User: The target is the toxin CcdB from Alphaproteobacteria, with this sequence: MARFDVHRDRDGSLLLDVQTDSLPYLAIRLMVPLFAIEVAPHPLIATLNPVFQFAGGEVAMMTQYAGAVPQKVLGPVLGSLAAEACAIGRALDMLITGI

The starting binder is an antibody Fv: VH: EVKLHQSGAELVNPGASVKISCKAPGYTKKNSVIEWVKQRPGHGLEWIGEIIALINLTNYNEKFKDKATFTADTSSNTAYMQLSSLTSDDSAVYYCAKDWFDYWGQGTTVTVSS VL: DIELTQSPSSMYASLGERVTITCKASQDISNYLNWFQQKPGKSPKTLIYHADSLADGVPSRFSGSGSGQDYSLIISSLEFEDMGIYYCLQDYKLPLTFGGGTKLELK

A model of the two together, with the target as the first chain:
Amino acid sequence: MARFDVHRDRDGSLLLDVQTDSLPYLAIRLMVPLFAIEVAPHPLIATLNPVFQFAGGEVAMMTQYAGAVPQKVLGPVLGSLAAEACAIGRALDMLITGI
Amino acid sequence: EVKLHQSGAELVNPGASVKISCKAPGYTKKNSVIEWVKQRPGHGLEWIGEIIALINLTNYNEKFKDKATFTADTSSNTAYMQLSSLTSDDSAVYYCAKDWFDYWGQGTTVTVSS
Amino acid sequence: DIELTQSPSSMYASLGERVTITCKASQDISNYLNWFQQKPGKSPKTLIYHADSLADGVPSRFSGSGSGQDYSLIISSLEFEDMGIYYCLQDYKLPLTFGGGTKLELK
């Protein structure tokens, strides 16, 4: 389990793992939902809700919906957004610190 | 025991295509993940791929990406797998499963004539 | 792809025996390991998910353990109805992969 992995849950919802790799064995992980752009709530705030290419489509990072998710309810890793680390970091910083 | 209902057995010629249906009871979730699994006689289970029906996102095992195509009709709670360009290696029992393998279909036997 | 190696490939056991089936992953799968039972002519049935969580309706004589790369399915006291083939499955990363199976037969 690694930071920036994208999991699906039992309902097929996409969850981005934003927890540090220094805490890999915690039973609870900080996750951010990724919504397909077609169904994402609007308006999107550019820095807070970056849009990424994933699995052949566009997904919005819904940073303000971040939440604690037990590992047992996470599904398989579908891919990684590690290449987007800077944009993900800026979104989290905007939410948490306002910078 | 709740079971998914799959379409019946198929006897087909090499090079043909077959489409297998997988229908969940109406009281089950309509927008969920459907898994497809292959089982050859005397062999184990092999994951073909999945469809996330709500967003129509498909994930294929690379081994099957040119063999299998998934679709879903959420209004009828039915998923489909089409197998193309059939060969004798495609003769197997094919299962669908739903909700992290909590529900399995009865299996569909596909026999490709030699 | 993550490879799962089940051991043994087949075994005989007596009623009432404690049975252990193992599954070794080619890498750490963080407890994303599931166990299934398949009886002859039937579809597979989920027994254990996430290494050690018992699925609904599964008798308490079944349990799972392990972590990292090494996992086990345990039947504390074998019953006649437990005969069949057992499979492990990793759902840590795509593609999902199954172990080769373990056939459990009455001694």

Where does it sit?

Advisor: On a patch of strands and loops that includes target Met1, the charged stretch from Arg8 to Asp11, and Gln71 to Leu78. HC and LC mark the binder's heavy and light chains, each numbered sequentially. Every structure and outcome here comes from computation, and none is a laboratory measurement.

User: Would LC His50Glu be a predicted step backward?

Advisor: No, more like standing still. Both side chains rest against target Lys72 from CDR-L2. Glutamate could pair with that positive charge, but no salt bridge appears. The starting design remains the current lead.

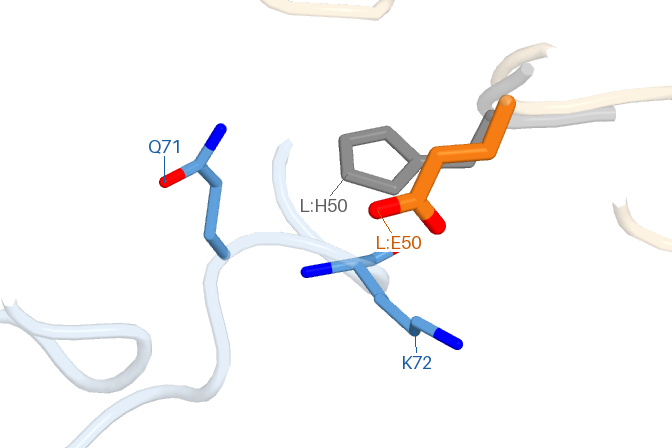
LC His50Glu beside target Gln71 and Lys72, with the old side chain gray, the new one orange and the target's residues blue. In every panel, a dashed line is a polar contact in that particular model; the description keeps to bonds found in a majority of the models.

User: Judge the HC Leu57Ile mutant: does predicted binding drop?

Advisor: No, it holds steady. In CDR-H2, leucine lies against target Ala55, while isoleucine only grazes Ala55 and Leu14. The looser fit seems tolerable, but the swap is not kept.

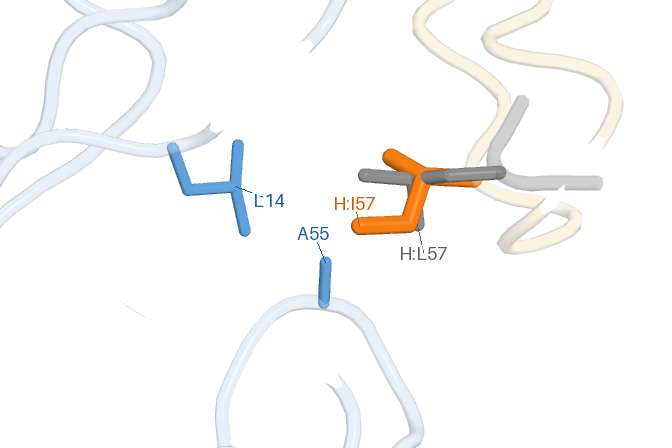
HC Leu57Ile with target Leu14 and Ala55.

User: Does LC Leu94Ile make the binder bind better?

Advisor: Yes, predicted binding goes up sharply. Isoleucine keeps leucine's contacts with target Pro76 and Leu78, and its backbone now hydrogen bonds to that of target Val77. Branching close to the main chain favors an extended shape, which may align CDR-L3 with the target strand. This becomes the current lead.

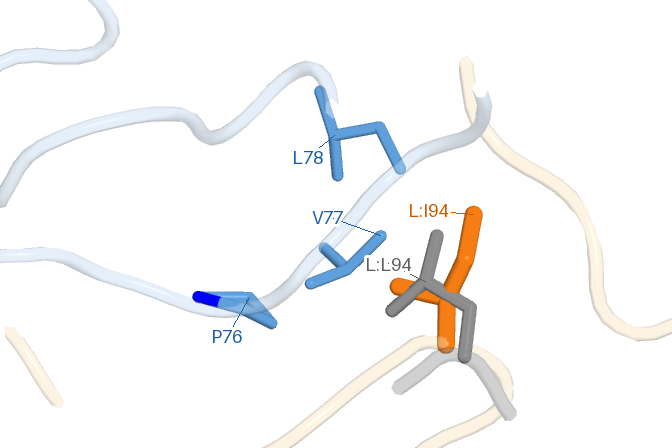
LC Leu94Ile with target Pro76, Val77 and Leu78.

User: Is HC Ile52Val a gain-of-affinity swap?

Advisor: No, it reduces predicted affinity. Isoleucine in CDR-H2 touches target Arg8 and Gly12, but valine, a carbon shorter, reaches only Gly12. Nearby, HC Ile55 leaves target Leu14, and HC Leu57 shifts from target Ala55 to Leu14. The extra carbon probably helps seat the loop, so isoleucine stays.

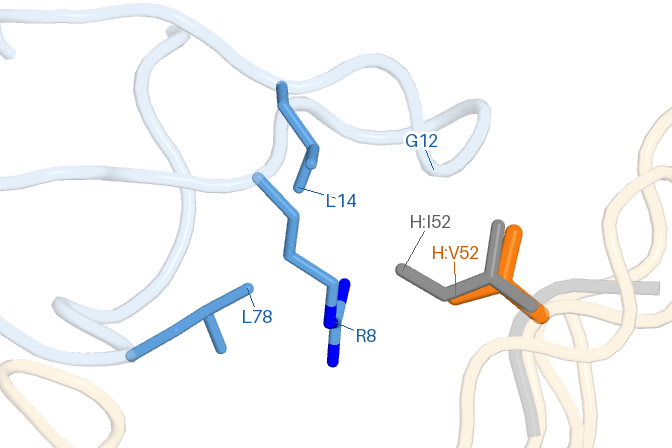
HC Ile52Val with target Arg8, Gly12, Leu14 and Leu78.

User: Would LC Lys93Leu set the binder back?

Advisor: Yes, predicted binding worsens greatly. Either residue leans on target Val77 from CDR-L3, and LC Tyr32 even gains contact with target Gly75, so the contacts don't explain the loss. Lysine stays.

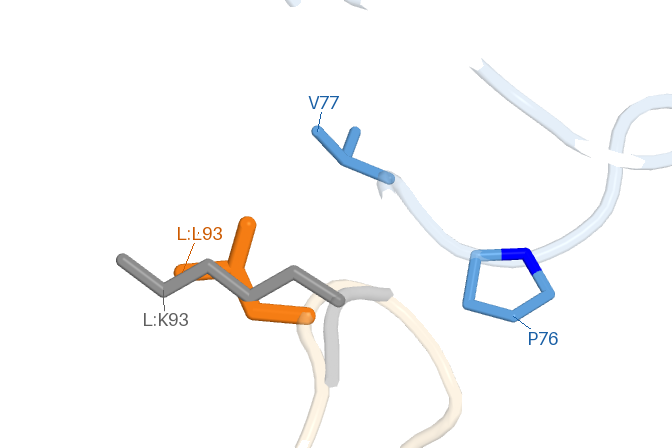
LC Lys93Leu with target Pro76 and Val77.

User: And with HC Val33Lys, does binding drop?

Advisor: Yes, the prediction drops steeply, and the mutant cannot be placed reliably, so its contacts are unknown. Valine in CDR-H1 sits against target Arg8, which forms salt bridges with HC Glu35 and HC Glu50. A long, positive lysine would plausibly crowd and repel that arginine. Valine is retained.

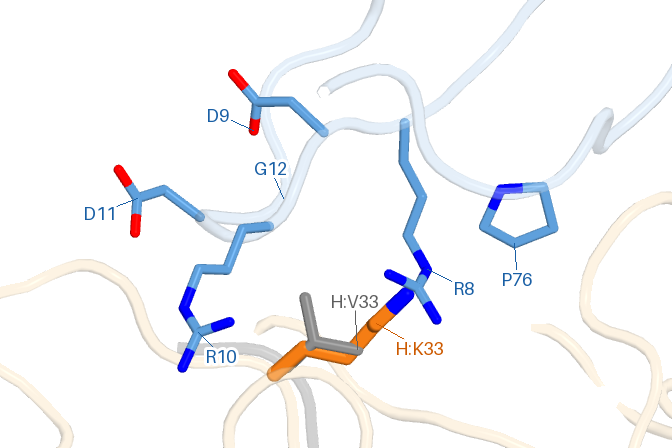
HC Val33Lys, laid onto the earlier design's pose, near target Arg8, Asp9, Arg10 and Asp11.

User: Does HC Asn59Thr help it bind?

Advisor: No, it is predicted to bind worse. Asparagine in CDR-H2 just brushes target Ala55 and Leu78, and threonine makes no lasting contact. LC Lys93 also loses target Val77, while LC Ile94 loses target Pro76 and its backbone bond to Val77. The swap seems to unsettle neighboring CDR-L3 and is discarded.

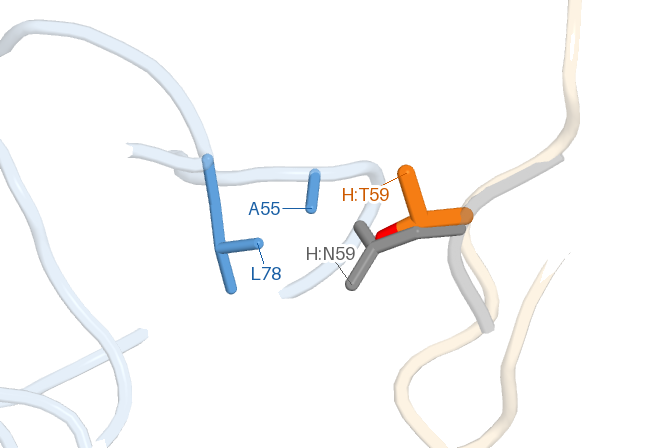
HC Asn59Thr with target Ala55 and Leu78.

User: Is HC Leu57Ile with LC Ser53Arg a gain in affinity?

Advisor: No, predicted affinity falls. HC Ile57 again only skims target Leu14 and Ala55. In CDR-L2, serine's hydrogen bond to target Lys72 gives way to an arginine pressed against that like charge. HC Ile52 also loses target Arg8, and HC Ile55 loses target Leu14. Since HC Leu57Ile alone is neutral in the starting design, repulsion is the likelier cause, though unproven. Neither swap is kept.

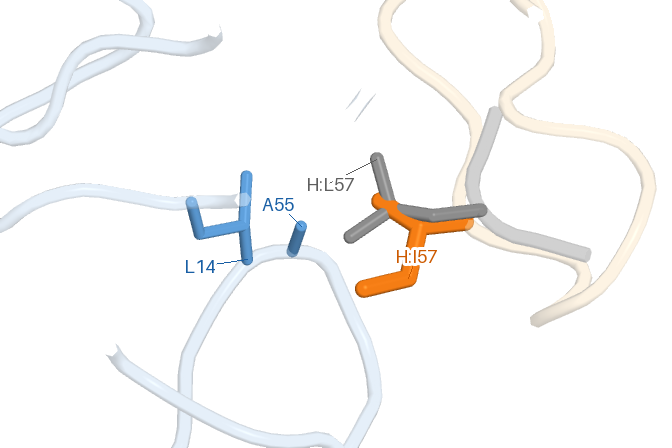
HC Leu57Ile with target Leu14 and Ala55.

User: Would HC Asn31His with LC Tyr32Val be a step backward?

Advisor: Yes, a large one in the prediction. HC Asn31 in CDR-H1 touches target Asp11. LC Tyr32 in CDR-L1 lies against target Met1 and Leu74 and hydrogen bonds to the Gln71 backbone. Neither replacement holds a steady contact. Losing the broad ring looks costly, but the effects can't be separated. The current lead stands.

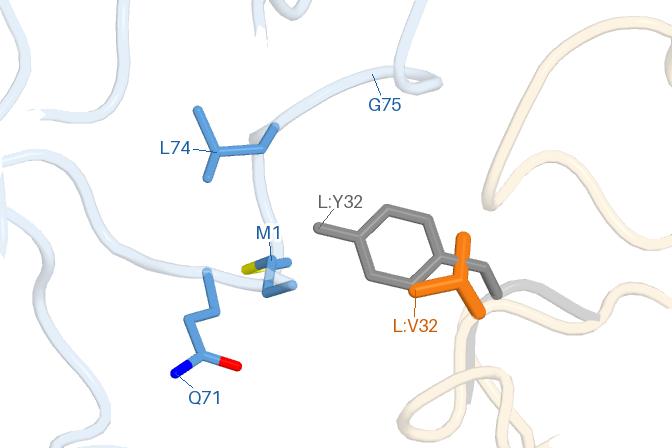
LC Tyr32Val with target Met1, Gln71, Leu74 and Gly75.

User: Judge LC Tyr32Phe with LC Asp91Ile: does binding drop?

Advisor: No, the prediction holds steady. Phenylalanine keeps the ring against target Met1 and Leu74 but lacks the hydroxyl to bond with Gln71. In CDR-L3, both residues at LC 91 hardly reach target Gly75 and Pro76. The ring may matter more than its hydroxyl, unless the swaps offset each other. Neither carries forward.

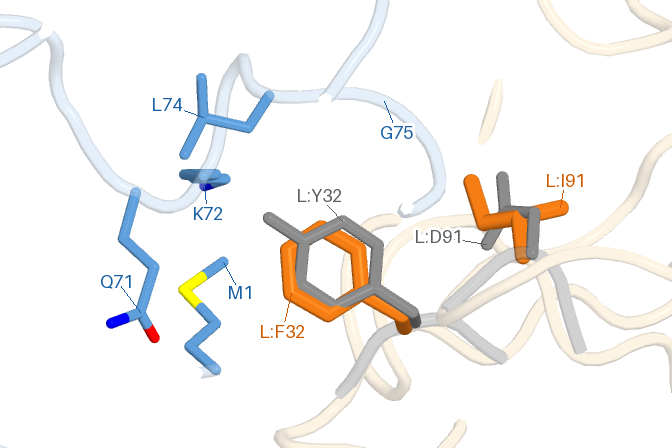
LC Tyr32Phe and LC Asp91Ile with target Met1, Gln71, Leu74 and Gly75.

User: Does HC Ser32Asp with HC Asp99Glu improve binding?

Advisor: No, predicted binding stays about the same. HC 32 in CDR-H1 only grazes target Asp11 either way, perhaps too lightly for the added negative charge to matter. In CDR-H3, a backbone hydrogen bond between HC Asp99 and target Arg10 fades to a faint touch with glutamate. The current lead is unchanged.

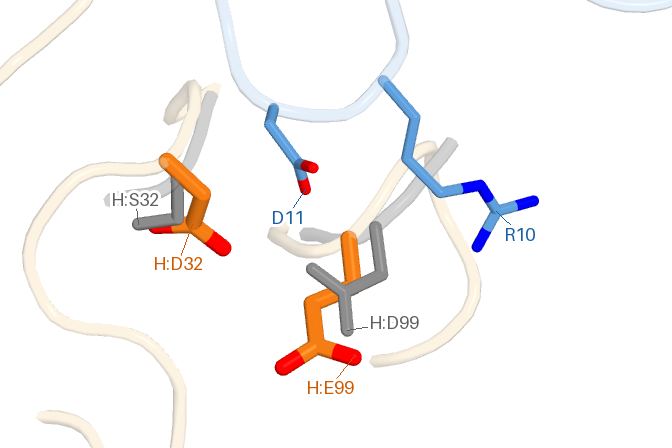
HC Ser32Asp and HC Asp99Glu with target Arg10 and Asp11.

User: Is HC Ile55Val with HC Asp99Gln an affinity gain?

Advisor: No, predicted affinity is essentially unchanged. Valine in CDR-H2 keeps target Ala36 and trades Leu14 for Val39. Glutamine, like glutamate, gives up the hydrogen bond to target Arg10. HC Asn59 gains target Leu78, while HC Ile52 loses target Arg8 and LC Ile94 loses target Pro76. These shifts may cancel, and neither swap is adopted.

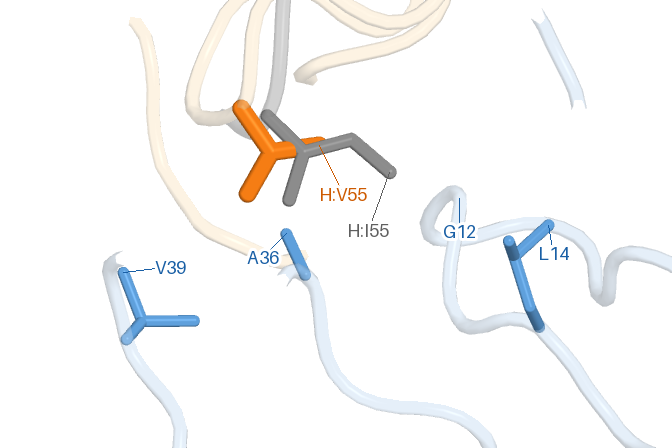
HC Ile55Val with target Leu14, Ala36 and Val39.

User: Would HC Leu54Arg with HC Trp100Pro be a setback?

Advisor: No, a predicted step forward. HC Leu54 in CDR-H2 has no stable contact, and arginine just reaches target Gly12 and Ser13. Tryptophan in CDR-H3 spans target Arg10, Val73, Leu74 and Gly75, whereas proline keeps only Arg10. The contacts don't account for the gain. Proline may stiffen the loop, but neither swap can be credited alone. Both enter the current lead.

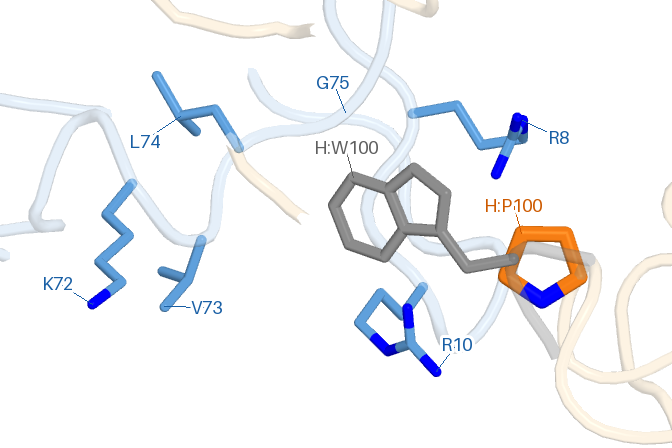
HC Trp100Pro with target Arg10, Val73, Leu74 and Gly75.

User: Judge HC Asn59Lys: does binding drop?

Advisor: Yes, it drops in the prediction. Where asparagine only brushes target Leu78, lysine lies against it and hydrogen bonds to its backbone. The added contact leaves the loss unexplained. With threonine also faring worse, asparagine may suit the local loop geometry, and it stays.

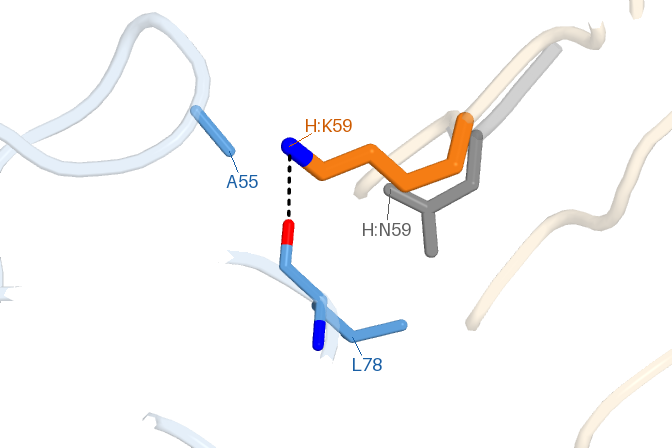
HC Asn59Lys with target Ala55 and Leu78.

User: Does HC Ile55Thr make it bind better?

Advisor: Yes, predicted binding goes up. Threonine keeps target Ala36 and releases Leu14. HC Thr58 gains a backbone-to-backbone hydrogen bond with target Ala55, HC Asn59 settles on target Leu78, and LC Tyr32 meets target Gly75, although LC Ser53 loses its bond to target Lys72. A smaller, polar side chain may let CDR-H2 reseat, and since valine shows no gain in its paired mutant, size alone may not suffice. This is now the current lead.

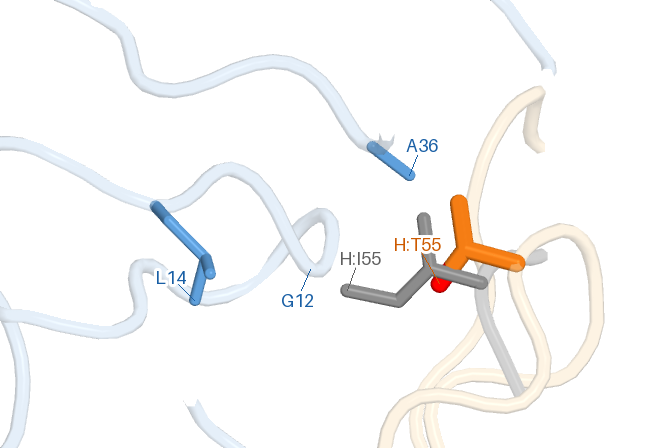
HC Ile55Thr with target Gly12, Leu14 and Ala36.

User: Is HC Asn31Asp with LC Tyr92Ser a gain-of-affinity pair?

Advisor: No, it greatly reduces predicted affinity. HC 31 has no steady contact before or after. In CDR-L3, serine keeps the backbone bond to target Val77 but loses tyrosine's packing against target Met1 and its hydrogen bond to that residue's backbone. LC Tyr32 picks up target Leu74. The missing tyrosine is the likelier cause, though it isn't isolated. Both swaps are dropped.

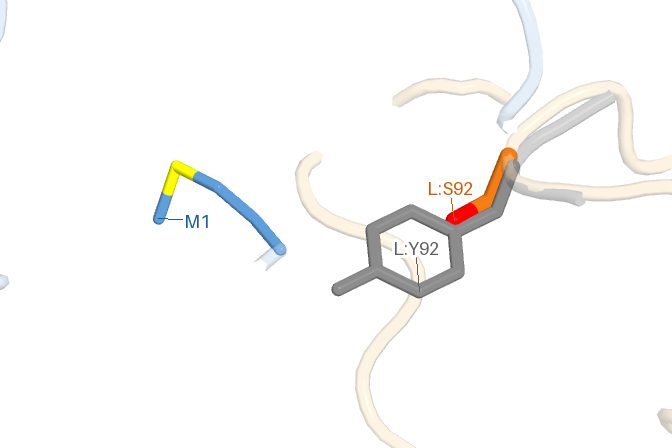
LC Tyr92Ser with target Met1.

User: Would HC Leu57Val with LC Lys93Arg be a step backward?

Advisor: Yes, predicted binding worsens. HC Leu57 now nestles against target Leu14, Ala55 and Gly57, and the shorter valine holds none of them. HC Thr55 loses target Ala36, and HC Thr58 its bond to target Ala55. Arginine touches target Val77 as lysine does, while LC Ser53 regains target Lys72 and LC Ile94 regains target Pro76. A loosened CDR-H2 could explain the loss, but arginine may contribute. Neither is kept.

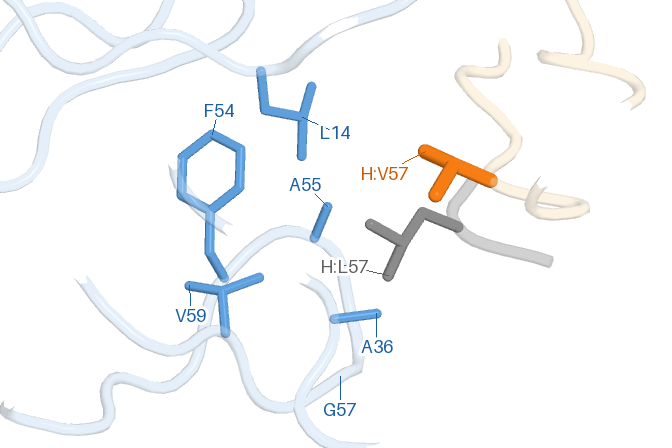
HC Leu57Val with target Leu14, Ala55 and Gly57.

User: Which design comes out best?

Advisor: The one carrying LC Leu94Ile, HC Leu54Arg, HC Trp100Pro and HC Ile55Thr. It is predicted to bind far better than the start, with a confidently modelled interface.

Its sequence is: VH: EVKLHQSGAELVNPGASVKISCKAPGYTKKNSVIEWVKQRPGHGLEWIGEIIARTNLTNYNEKFKDKATFTADTSSNTAYMQLSSLTSDDSAVYYCAKDPFDYWGQGTTVTVSS VL: DIELTQSPSSMYASLGERVTITCKASQDISNYLNWFQQKPGKSPKTLIYHADSLADGVPSRFSGSGSGQDYSLIISSLEFEDMGIYYCLQDYKIPLTFGGGTKLELK

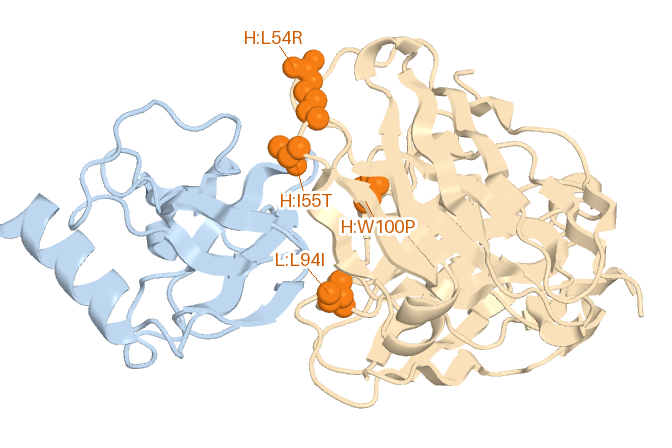
The whole final complex, with the target pale blue, the binder pale orange and side chains that differ from the start as orange spheres.

User: What does this target want from a binder?

Advisor: The predictions favor acidic partners for its arginines: HC Glu35 and HC Glu50 for target Arg8, and HC Asp102 for target Arg10. Around Arg8, they favor compact, nonpolar HC Val33 and the reach of HC Ile52.

Along target Pro76 to Leu78, they favor backbone pairing with CDR-L3, with branched LC Ile94 and with lysine kept at LC 93. Target Met1 appears to want aromatic rings at LC 32 and LC 92. In CDR-H2, the preferences are small, polar threonine at HC 55, a leucine-sized side chain at HC 57 and asparagine at HC 59. HC Arg54 and HC Pro100 are supported only as a pair.

The predictions argue against new positive charge beside target Arg8 and probably Lys72, against shortening HC Ile52, and against leucine at LC 93. Paired mutants also caution against trimming HC Leu57 or removing either ring near target Met1. Extra contact alone is no guarantee of better predicted binding.